The binder covered a patch of PHLOEM PROTEIN 2-LIKE A1-like, a protein from Papaver. This surface was made mostly of loops, with a few strand residues along one side, and it mixed exposed aromatic rings with polar and positively charged side chains. The design was a 63-residue minibinder that met it with two helices and the loop between them. Every structure and every effect on binding here was a computed estimate, and none was measured.

Target sequence: MITWLIIVQFSVSRSSPSLLDHITRDADMNIELLARRRRGIFLNQNKEKCWIDSSGRNCFMLFPRSLQIAWEEDTRYWTWLSIIEPSASDDVEIEVPELVKVCYLGVSGIIDISKLSPGIKYEVVFLVMFREDSYGWEAPVDVCLVHPDGQRLIQKTNLQNMPKAQWIEIHVGDFQTSQQPGDQGKEVSFIMSEHGGHWKSGLVIEGAIIRPKK

Starting binder sequence: MSEELKQLFKDQKEFLRELQEYAIEELKYYEYKDKEKAMFYAFIIETSGEMIDEIEEIERALA

In silico complex, binder last:
């Protein structure tokens, strides 16, 4: 947060007045988004968190223990760490995995569409960090969103040049919720995978965020 | 290291890489259809990777 504010302030000092207004507004929106997530309510034995965005729409974060992660219980491949996640009341300790190494990367999750605001375009992102000594990310990673009717869209994402030692978002896909009450029991699945036989290392996963797309 | 042993290690690694490639294509097919089958092929990929690493460790030790 402080580093983000410093970067925005430094950039603003070099800009025209109309660009300055734009950058300042974007920084304020990012601060508000983070503040709303911090005030979120923990659910499902602290494996999930929900909050409401500025437009009154439901947002969810799924923490790693609510995800399905290939090899997650094998300490040759993953190390589990504890971090503090803020809440409106008491801060909560959550577990996050750090990738020691794998050949097959497979991370997936499910969201029940009936939990989401109706008639809204949603996006799914993974919230991750690459350690400074991460390796094996030269090949693109597959991301996929699977709709309740089995429709899927597989996209390739290049992670080789992503910033290290900071939390970043990996976009998985978008989906539309129904305006009608009929989404009960319907699920969207989201997957991040890499199938190459080479070793990959240094990925830390905080979770997946399901939120309205701007 | 003898030429016969060098060829044996080369052949074994070739077989393991071919096995991995087969398992990768099966995993891609099952990953979105059948999680249990997908994990079976993922296990083959992982184990083959470990075996190749072991062969290369032996090669370095005998070099």
């Amino acid at each position: 947060m402080i580093t983000w504010l410093i970067i925005v302030q430094f950039s603003v000092s070099r800009s025209s007045p109309s660009l300055l207004d734009h950058i300042t507004r974007d920084a304020d929106m990012n601060i508000e988004l983070l503040a709303r997530r911090r005030r979120g309510i923990f659910l499902n034995q602290n494996k999930e968190k929900c909050w409401i965005d500025s437009s009154g729409r439901n947002c969810f974060m799924l923490f790693p223990r609510s995800l399905q992660i290939a090899w997650e219980e094998d300490t040759r491949y993953w190390t589990w760490l504890s971090i503090i996640e803020p809440s409106a009341s008491d801060d909560v300790e959550i577990e996050v995995p750090e990738l020691v190494k794998v050949c097959y990367l497979g991370v997936s999750g499910i969201i029940d569409i009936s939990k989401l605001s109706p008639g809204i375009k949603y996006e799914v992102v993974f919230l991750v960090m690459f350690r400074e000594d991460s390796y094996g990310w030269e090949a693109p990673v597959d991301v996929c969103l699977v709709h309740p009717d089995g429709q899927r869209l597989i996209q390739k994402t290049n992670l080789q040049n992503m910033p290290k030692a900071q939390w970043i978002e990996i976009h998985v896909g978008d989906f539309q919720t129904s305006q009608q009450p009929g989404d009960q029991g319907k699920e969207v699945s989201f997957i991040m995978s890499e199938h190459g036989g080479h070793w990959k290392s240094g990925l830390v996963i905080e979770g997946a965020i399901i939120r309205p797309k701007k | 290291m003898s030429e016969e042993l060098k060829q044996l290690f080369k052949d074994q690694k070739e077989f393991l890489r071919e096995l991995q490639e087969y398992a990768i294509e099966e995993l891609k097919y099952y990953e979105y259809k059948d999680k249990e089958k997908a994990m079976f092929y993922a296990f083959i990929i992982e184990t083959s990777g470990e075996m190749i690493d072991e062969i290369e460790e032996i090669e370095r030790a005998l070099a």

In the starting model, the binder's first helix lay against target Y104 and H195 to G197. The connecting loop reached target C144, R152 and I191, and the second helix ran past target W71, Y77 and C103 toward R76 and W199. Each candidate was compared with the reference, meaning the best design so far, which at first was the starting design. Mutations always refer to the binder.

The E46M candidate came back with a predicted verdict of impaired binding. Binder E46, in the second helix, had rested against target W71, Y77, V102 and C103 while hydrogen bonding to the backbone of C103 and Y104. Methionine kept that packing and also touched target Y104, but the backbone bonds disappeared, as did a bond from binder K35 to target Q68. Nonpolar contact apparently could not replace the polar anchoring, and E46 stayed.

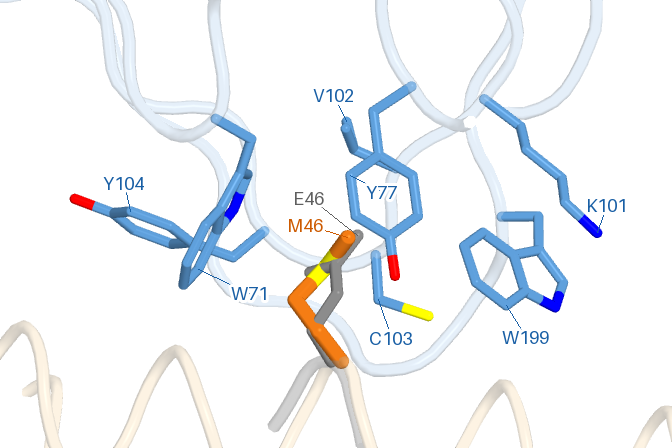
E46M beside target W71, Y77, C103 and Y104, with the old side chain gray, the new one orange and the target's residues blue. In every panel, a dashed line is a polar contact in that particular model; only those that persist from model to model count as bonds in the text.

With E50M swapped in, the design ended up a far weaker binder in the prediction. One turn further along the helix, binder E50 had formed a salt bridge with target R76, hydrogen bonded to Y77 and leaned on W199. The methionine variant could not be placed on the target with confidence, so it offered no new contacts to inspect. Losing a polar side-chain tip beside these partners was a plausible cause.

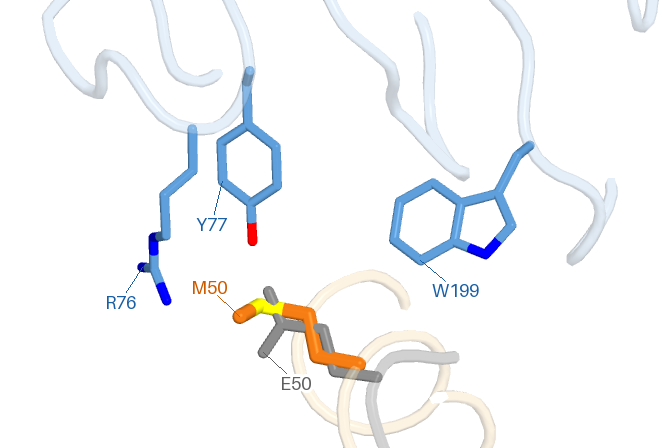
E50M with target R76, Y77 and W199.

Introducing L27F sharply lowered predicted binding. Binder L27, in the first helix, had fitted against target Y104 and H195, and with phenylalanine no reliable bound arrangement emerged. Both side chains are hydrophobic, which suggested a problem of shape: a rigid ring may not fit where a branched leucine did.

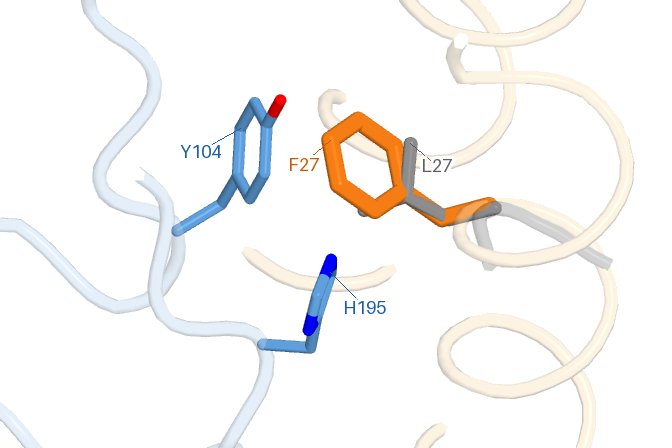
L27F laid onto the reference pose, with target Y104 and H195.

Carrying E31S, the binder was predicted to be severely impaired relative to the reference. Binder E31, at the end of the first helix, had hydrogen bonded to target Y104, S193 and H195, and also lay against the H195 ring. The serine variant's position on the target was uncertain. Serine can form hydrogen bonds, but it is uncharged and was probably too short to span these partners.

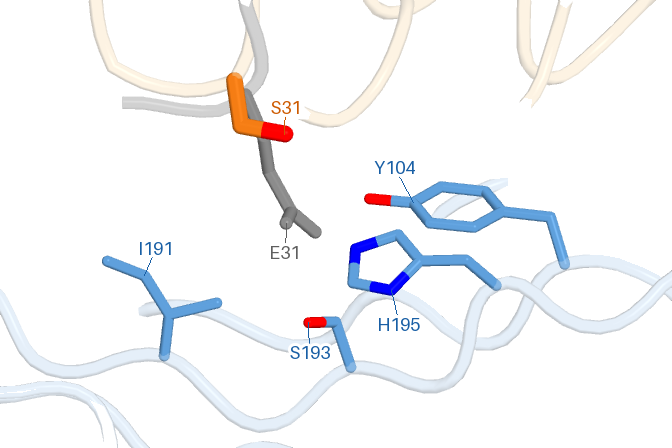
E31S laid onto the reference pose, with target Y104, I191, S193 and H195.

For Y32W, the computed verdict was a roughly equivalent binder. Binder Y32, in the connecting loop, had covered target C144, R152, I154 and I191, with a backbone hydrogen bond to R152. Tryptophan traded I154 for V146 and lost that bond, while binder E31 gained contact with target I191. This largely nonpolar patch seemed to accept a larger ring without rewarding it, and the reference kept its tyrosine.

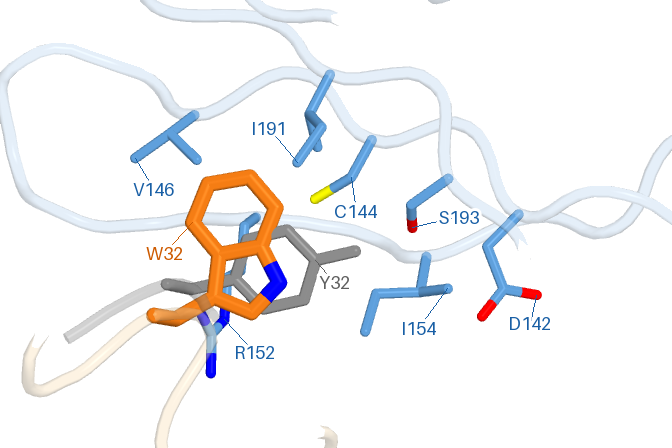
Y32W among target C144, V146, R152, I154 and I191.

Swapping in E50R left the design predicted to bind much like the reference. The salt bridge to target R76 became a close approach of like charges, yet arginine lay along R76 and kept the hydrogen bond to Y77. Elsewhere, binder E31 lost its bond to target Y104 and its packing with H195, and sat near the like-charged D142. Set beside E50M, this suggested that a long, hydrogen-bonding side chain mattered more at position 50 than the sign of its charge. The mutation was not kept.

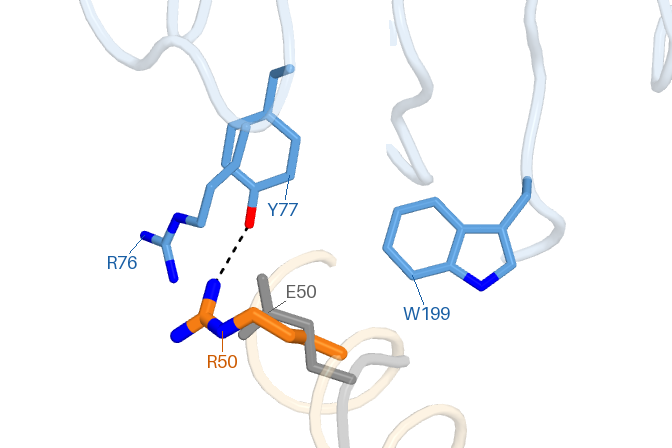
E50R with target R76, Y77 and W199.

The introduction of Y32N cut predicted binding heavily. The tyrosine's contacts with target C144, R152, I154 and I191 gave way to a model with no dependable placement of the binder. Asparagine is small and polar, and presumably made a poor cover for a patch that either aromatic residue had been able to shield.

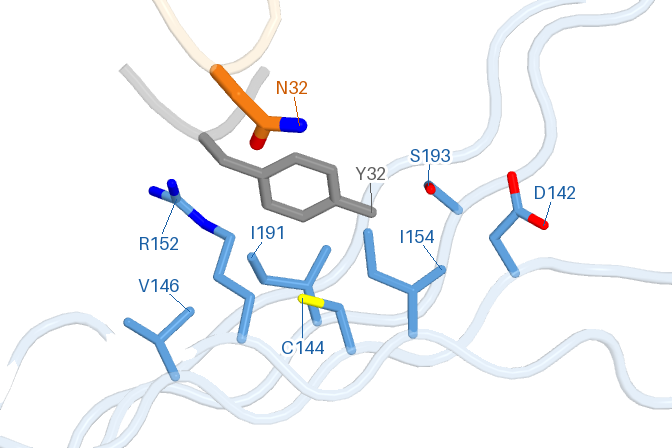
Y32N among target C144, V146, R152, I154 and I191.

With E31Y on board, the binder fell far below the reference in expected binding. No convincing complex was found, so nothing could be seen to replace the glutamate's bonds to target Y104, S193 and H195. Tyrosine has ample reach, but its bulky ring and single hydroxyl were probably a poor match for a site that had held a carboxylate.

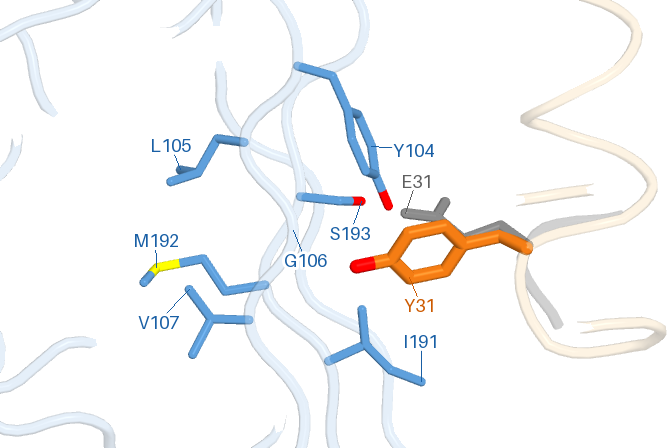
E31Y laid onto the reference pose, with target Y104, G106, I191 and S193.

The predicted verdict on E31Q was a greatly impaired binder. Glutamine has nearly the size and shape of glutamate, yet this variant also lacked a trustworthy bound pose. The change removes the charge and turns an accepting oxygen into a donating amide group. The inference was that target Y104, S193 and H195 favored the carboxylate itself, and that length alone was not enough.

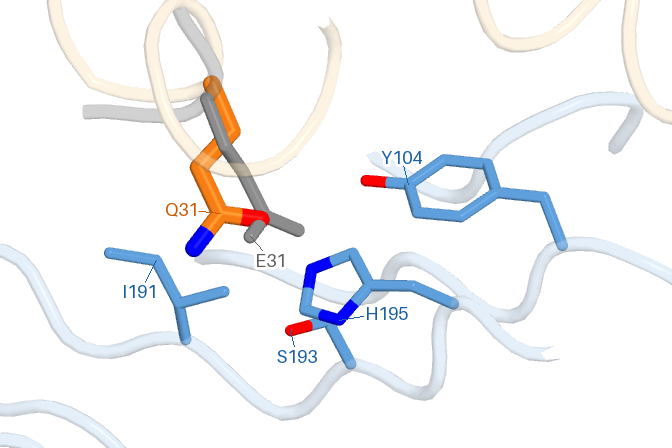
E31Q laid onto the reference pose, with target Y104, I191, S193 and H195.

Once L27Y was swapped in, the design became a much weaker binder by prediction. The leucine's fit against target Y104 and H195 was gone, and the binder had no well-defined seat on the target. Adding a hydroxyl to the ring did not rescue what phenylalanine had lost, consistent with limited room at this spot.

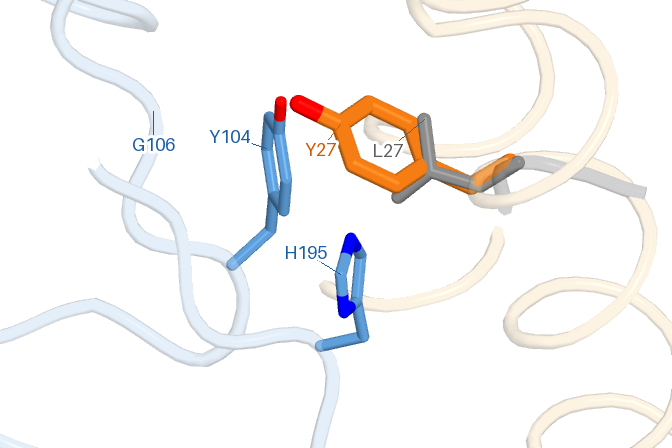
L27Y laid onto the reference pose, with target Y104, G106 and H195.

Introducing Y32L raised predicted binding. Leucine still touched target C144 and R152, but gave up the tyrosine's contacts with I154 and I191 and the backbone bond to R152. Binder E31 picked up contact with target I191, though it had done so with Y32W too, without benefit. The contacts therefore did not explain the gain. Across the variants, position 32 appeared to need a sizeable nonpolar surface, but not necessarily a ring. This candidate became the reference.

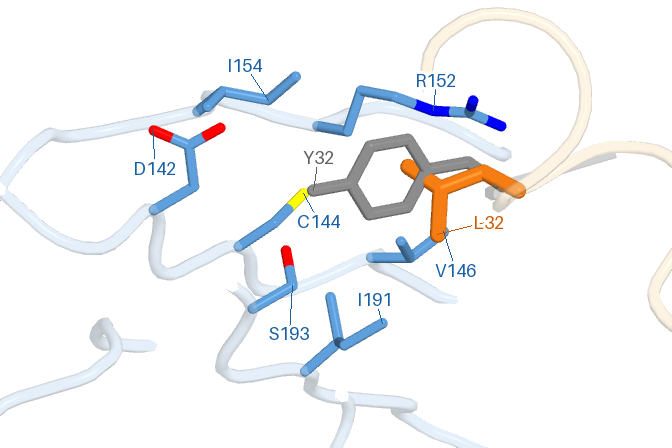
Y32L among target C144, V146, R152, I154 and I191.

Carrying L27F, now alongside L32, the binder was predicted to be strongly impaired against the new reference. As before, replacing the leucine that met target Y104 and H195 left the binding pose unresolved. The smaller residue in the loop had evidently not made a ring at position 27 any easier to accommodate.

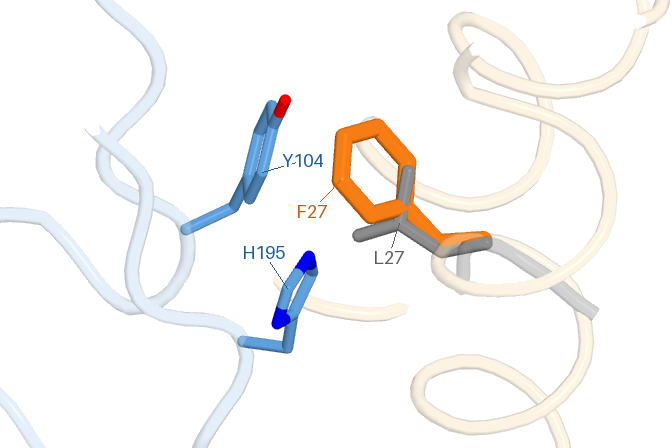
L27F laid onto the pose of the Y32L design, with target Y104 and H195.

The T47E candidate returned a computed verdict of improved binding. Binder T47, in the second helix, had made no consistent contact with the target, whereas the longer, negative glutamate reached target R76 and formed a salt bridge. Binder E50 also gained a salt bridge with target K101, and binder I45 came to rest on target C103. The added acid probably helped by letting both nearby positive charges find partners. T47E joined Y32L in the reference.

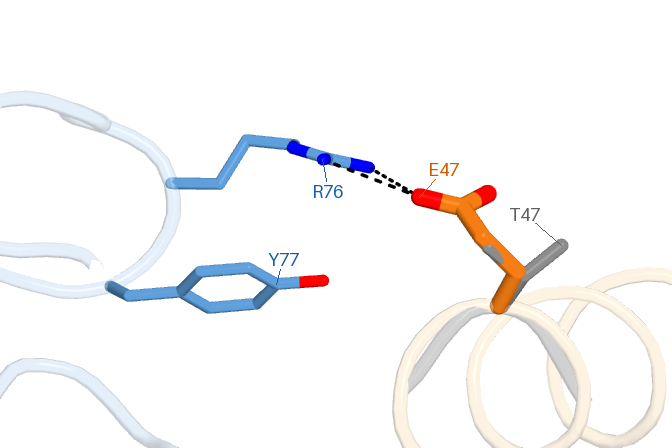
T47E with target R76 and Y77.

With E46Q swapped in, the design ended up a weaker binder in the model. Glutamine kept the hydrogen bonds to the backbone of target C103 and Y104, but lost the one that E46 made to target W71 in this reference, along with the contact with Y77. Binder I45 also left target C103, and binder D53 lost a salt bridge with target K101. Taken with E46M, this suggested that the site preferred a charged carboxylate, which can accept hydrogen bonds on both oxygens. E46 was retained.

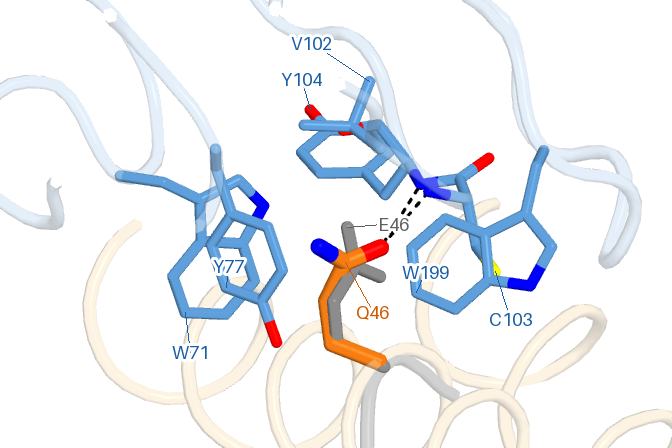
E46Q with target W71, Y77, V102, C103 and Y104.

Introducing G49K increased predicted binding. Binder G49, in the second helix, had only grazed target W199, while lysine lay against both W199 and C103. No salt bridge was involved, so the benefit probably came from its hydrocarbon stem filling a gap, perhaps aided by lysine being a better helix former than glycine. Binder Q20 gained a hydrogen bond to the backbone of target G197, and binder L32 and M39 gained contact with target I191 and Y104, respectively. The salt bridge from binder D53 to target K101 was lost. G49K was carried forward with Y32L and T47E.

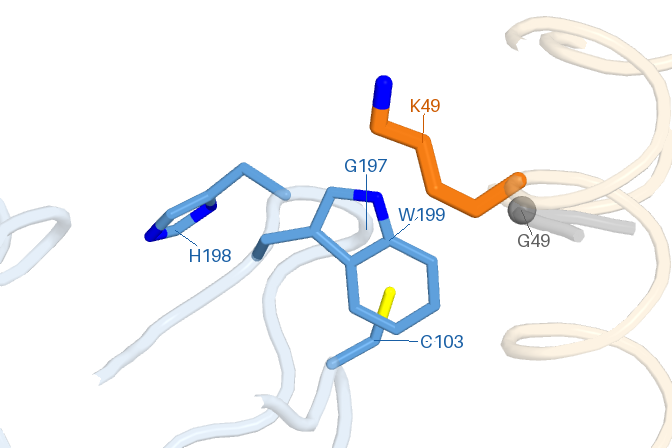
G49K with target C103, G197, H198 and W199.

Bearing E31D, the binder was far poorer than the reference in predicted binding. Aspartate kept the charge but, being one carbon shorter, only brushed target Y104 and H195, where glutamate had hydrogen bonded to both and to S193. Binder I24 also lost contact with target H195 and G196, and binder K28 with target H195, as though the first helix had loosened. Position 31 seemed to need both the charge and the reach of glutamate.

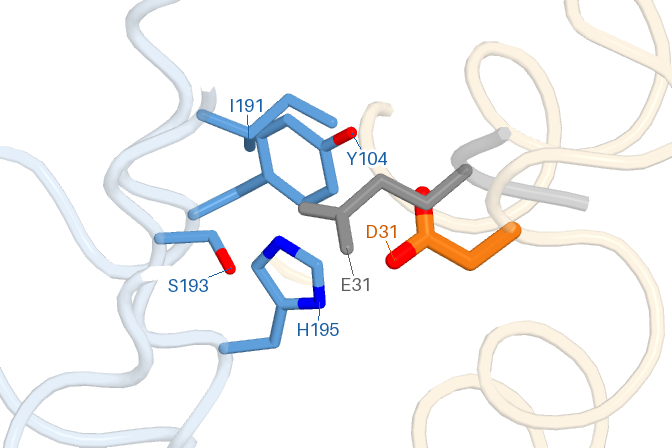
E31D with target Y104, I191, S193 and H195.

For K28H, the predicted verdict was an impaired binder. Binder K28, in the first helix, had rested on target H195, and histidine did the same, so the contacts did not account for the drop. A lost positive charge or a lower helix propensity might have contributed. The reference kept K28.

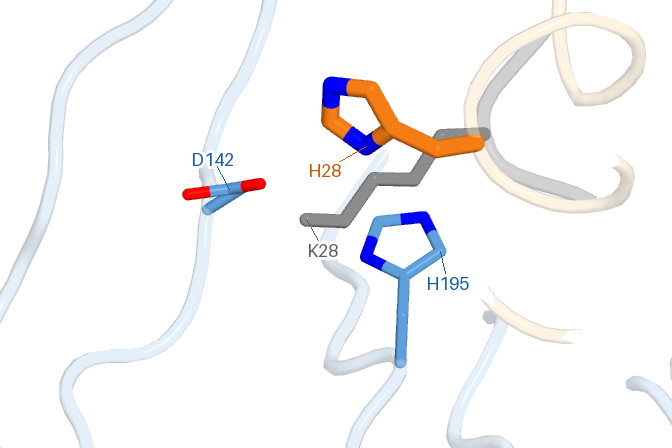
K28H with target D142 and H195.

Swapping in L27R gave a far weaker binder by computation. The leucine's contact with target Y104 and H195 was again replaced by a model that could not settle the binder in place. Arginine is more flexible than the aromatic residues, but it is long and charged. All the replacements at this position fitted the idea of a confined site suited to a compact nonpolar side chain.

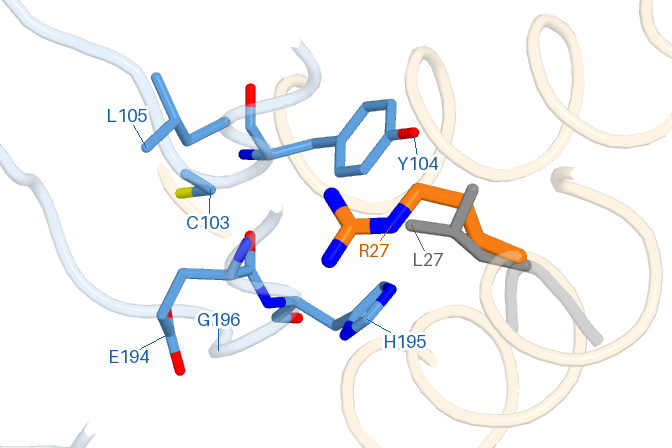
L27R laid onto the reference pose, with target C103, Y104, E194 and H195.

The best design overall carried Y32L, T47E and G49K. It was predicted to bind far better than the starting design, and its interface was modelled with confidence.

Final binder sequence: MSEELKQLFKDQKEFLRELQEYAIEELKYYELKDKEKAMFYAFIIEESKEMIDEIEEIERALA

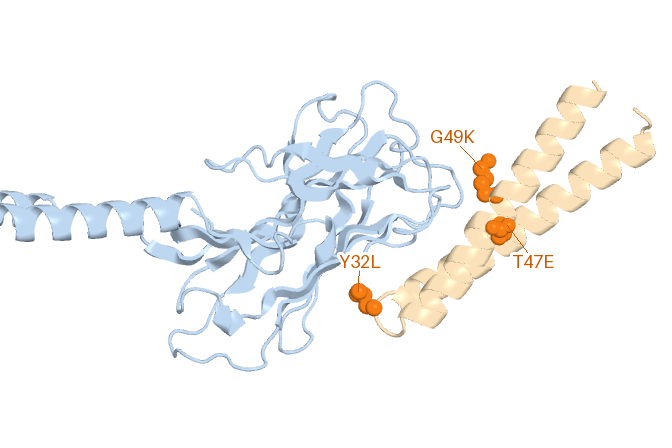
The final complex, with the target pale blue, the binder pale orange and the side chains of Y32L, T47E and G49K shown as orange spheres.

The predictions favored a binder anchored by two glutamates around target Y104: binder E31, bonded to target Y104, S193 and H195, and binder E46, bonded to target W71 and the backbone of C103 and Y104. They also favored leucine at binder position 27, against target Y104 and H195, with lysine preferred over histidine at 28. At position 32, near target R152 and I191, leucine did best and aromatic rings were tolerated. Along the second helix, the models preferred an acid at 47 for target R76, a lysine at 49 to cover target C103 and W199, and a long polar residue at 50. Binder M39, A42 and F43 supplied nonpolar contact with target W71, although they were never varied.

The changes to avoid, by the same predictions, were shortening or neutralizing E31, neutralizing E46, putting a ring or an arginine at 27, placing a small polar residue at 32, and replacing the polar tip at 50 with a nonpolar one.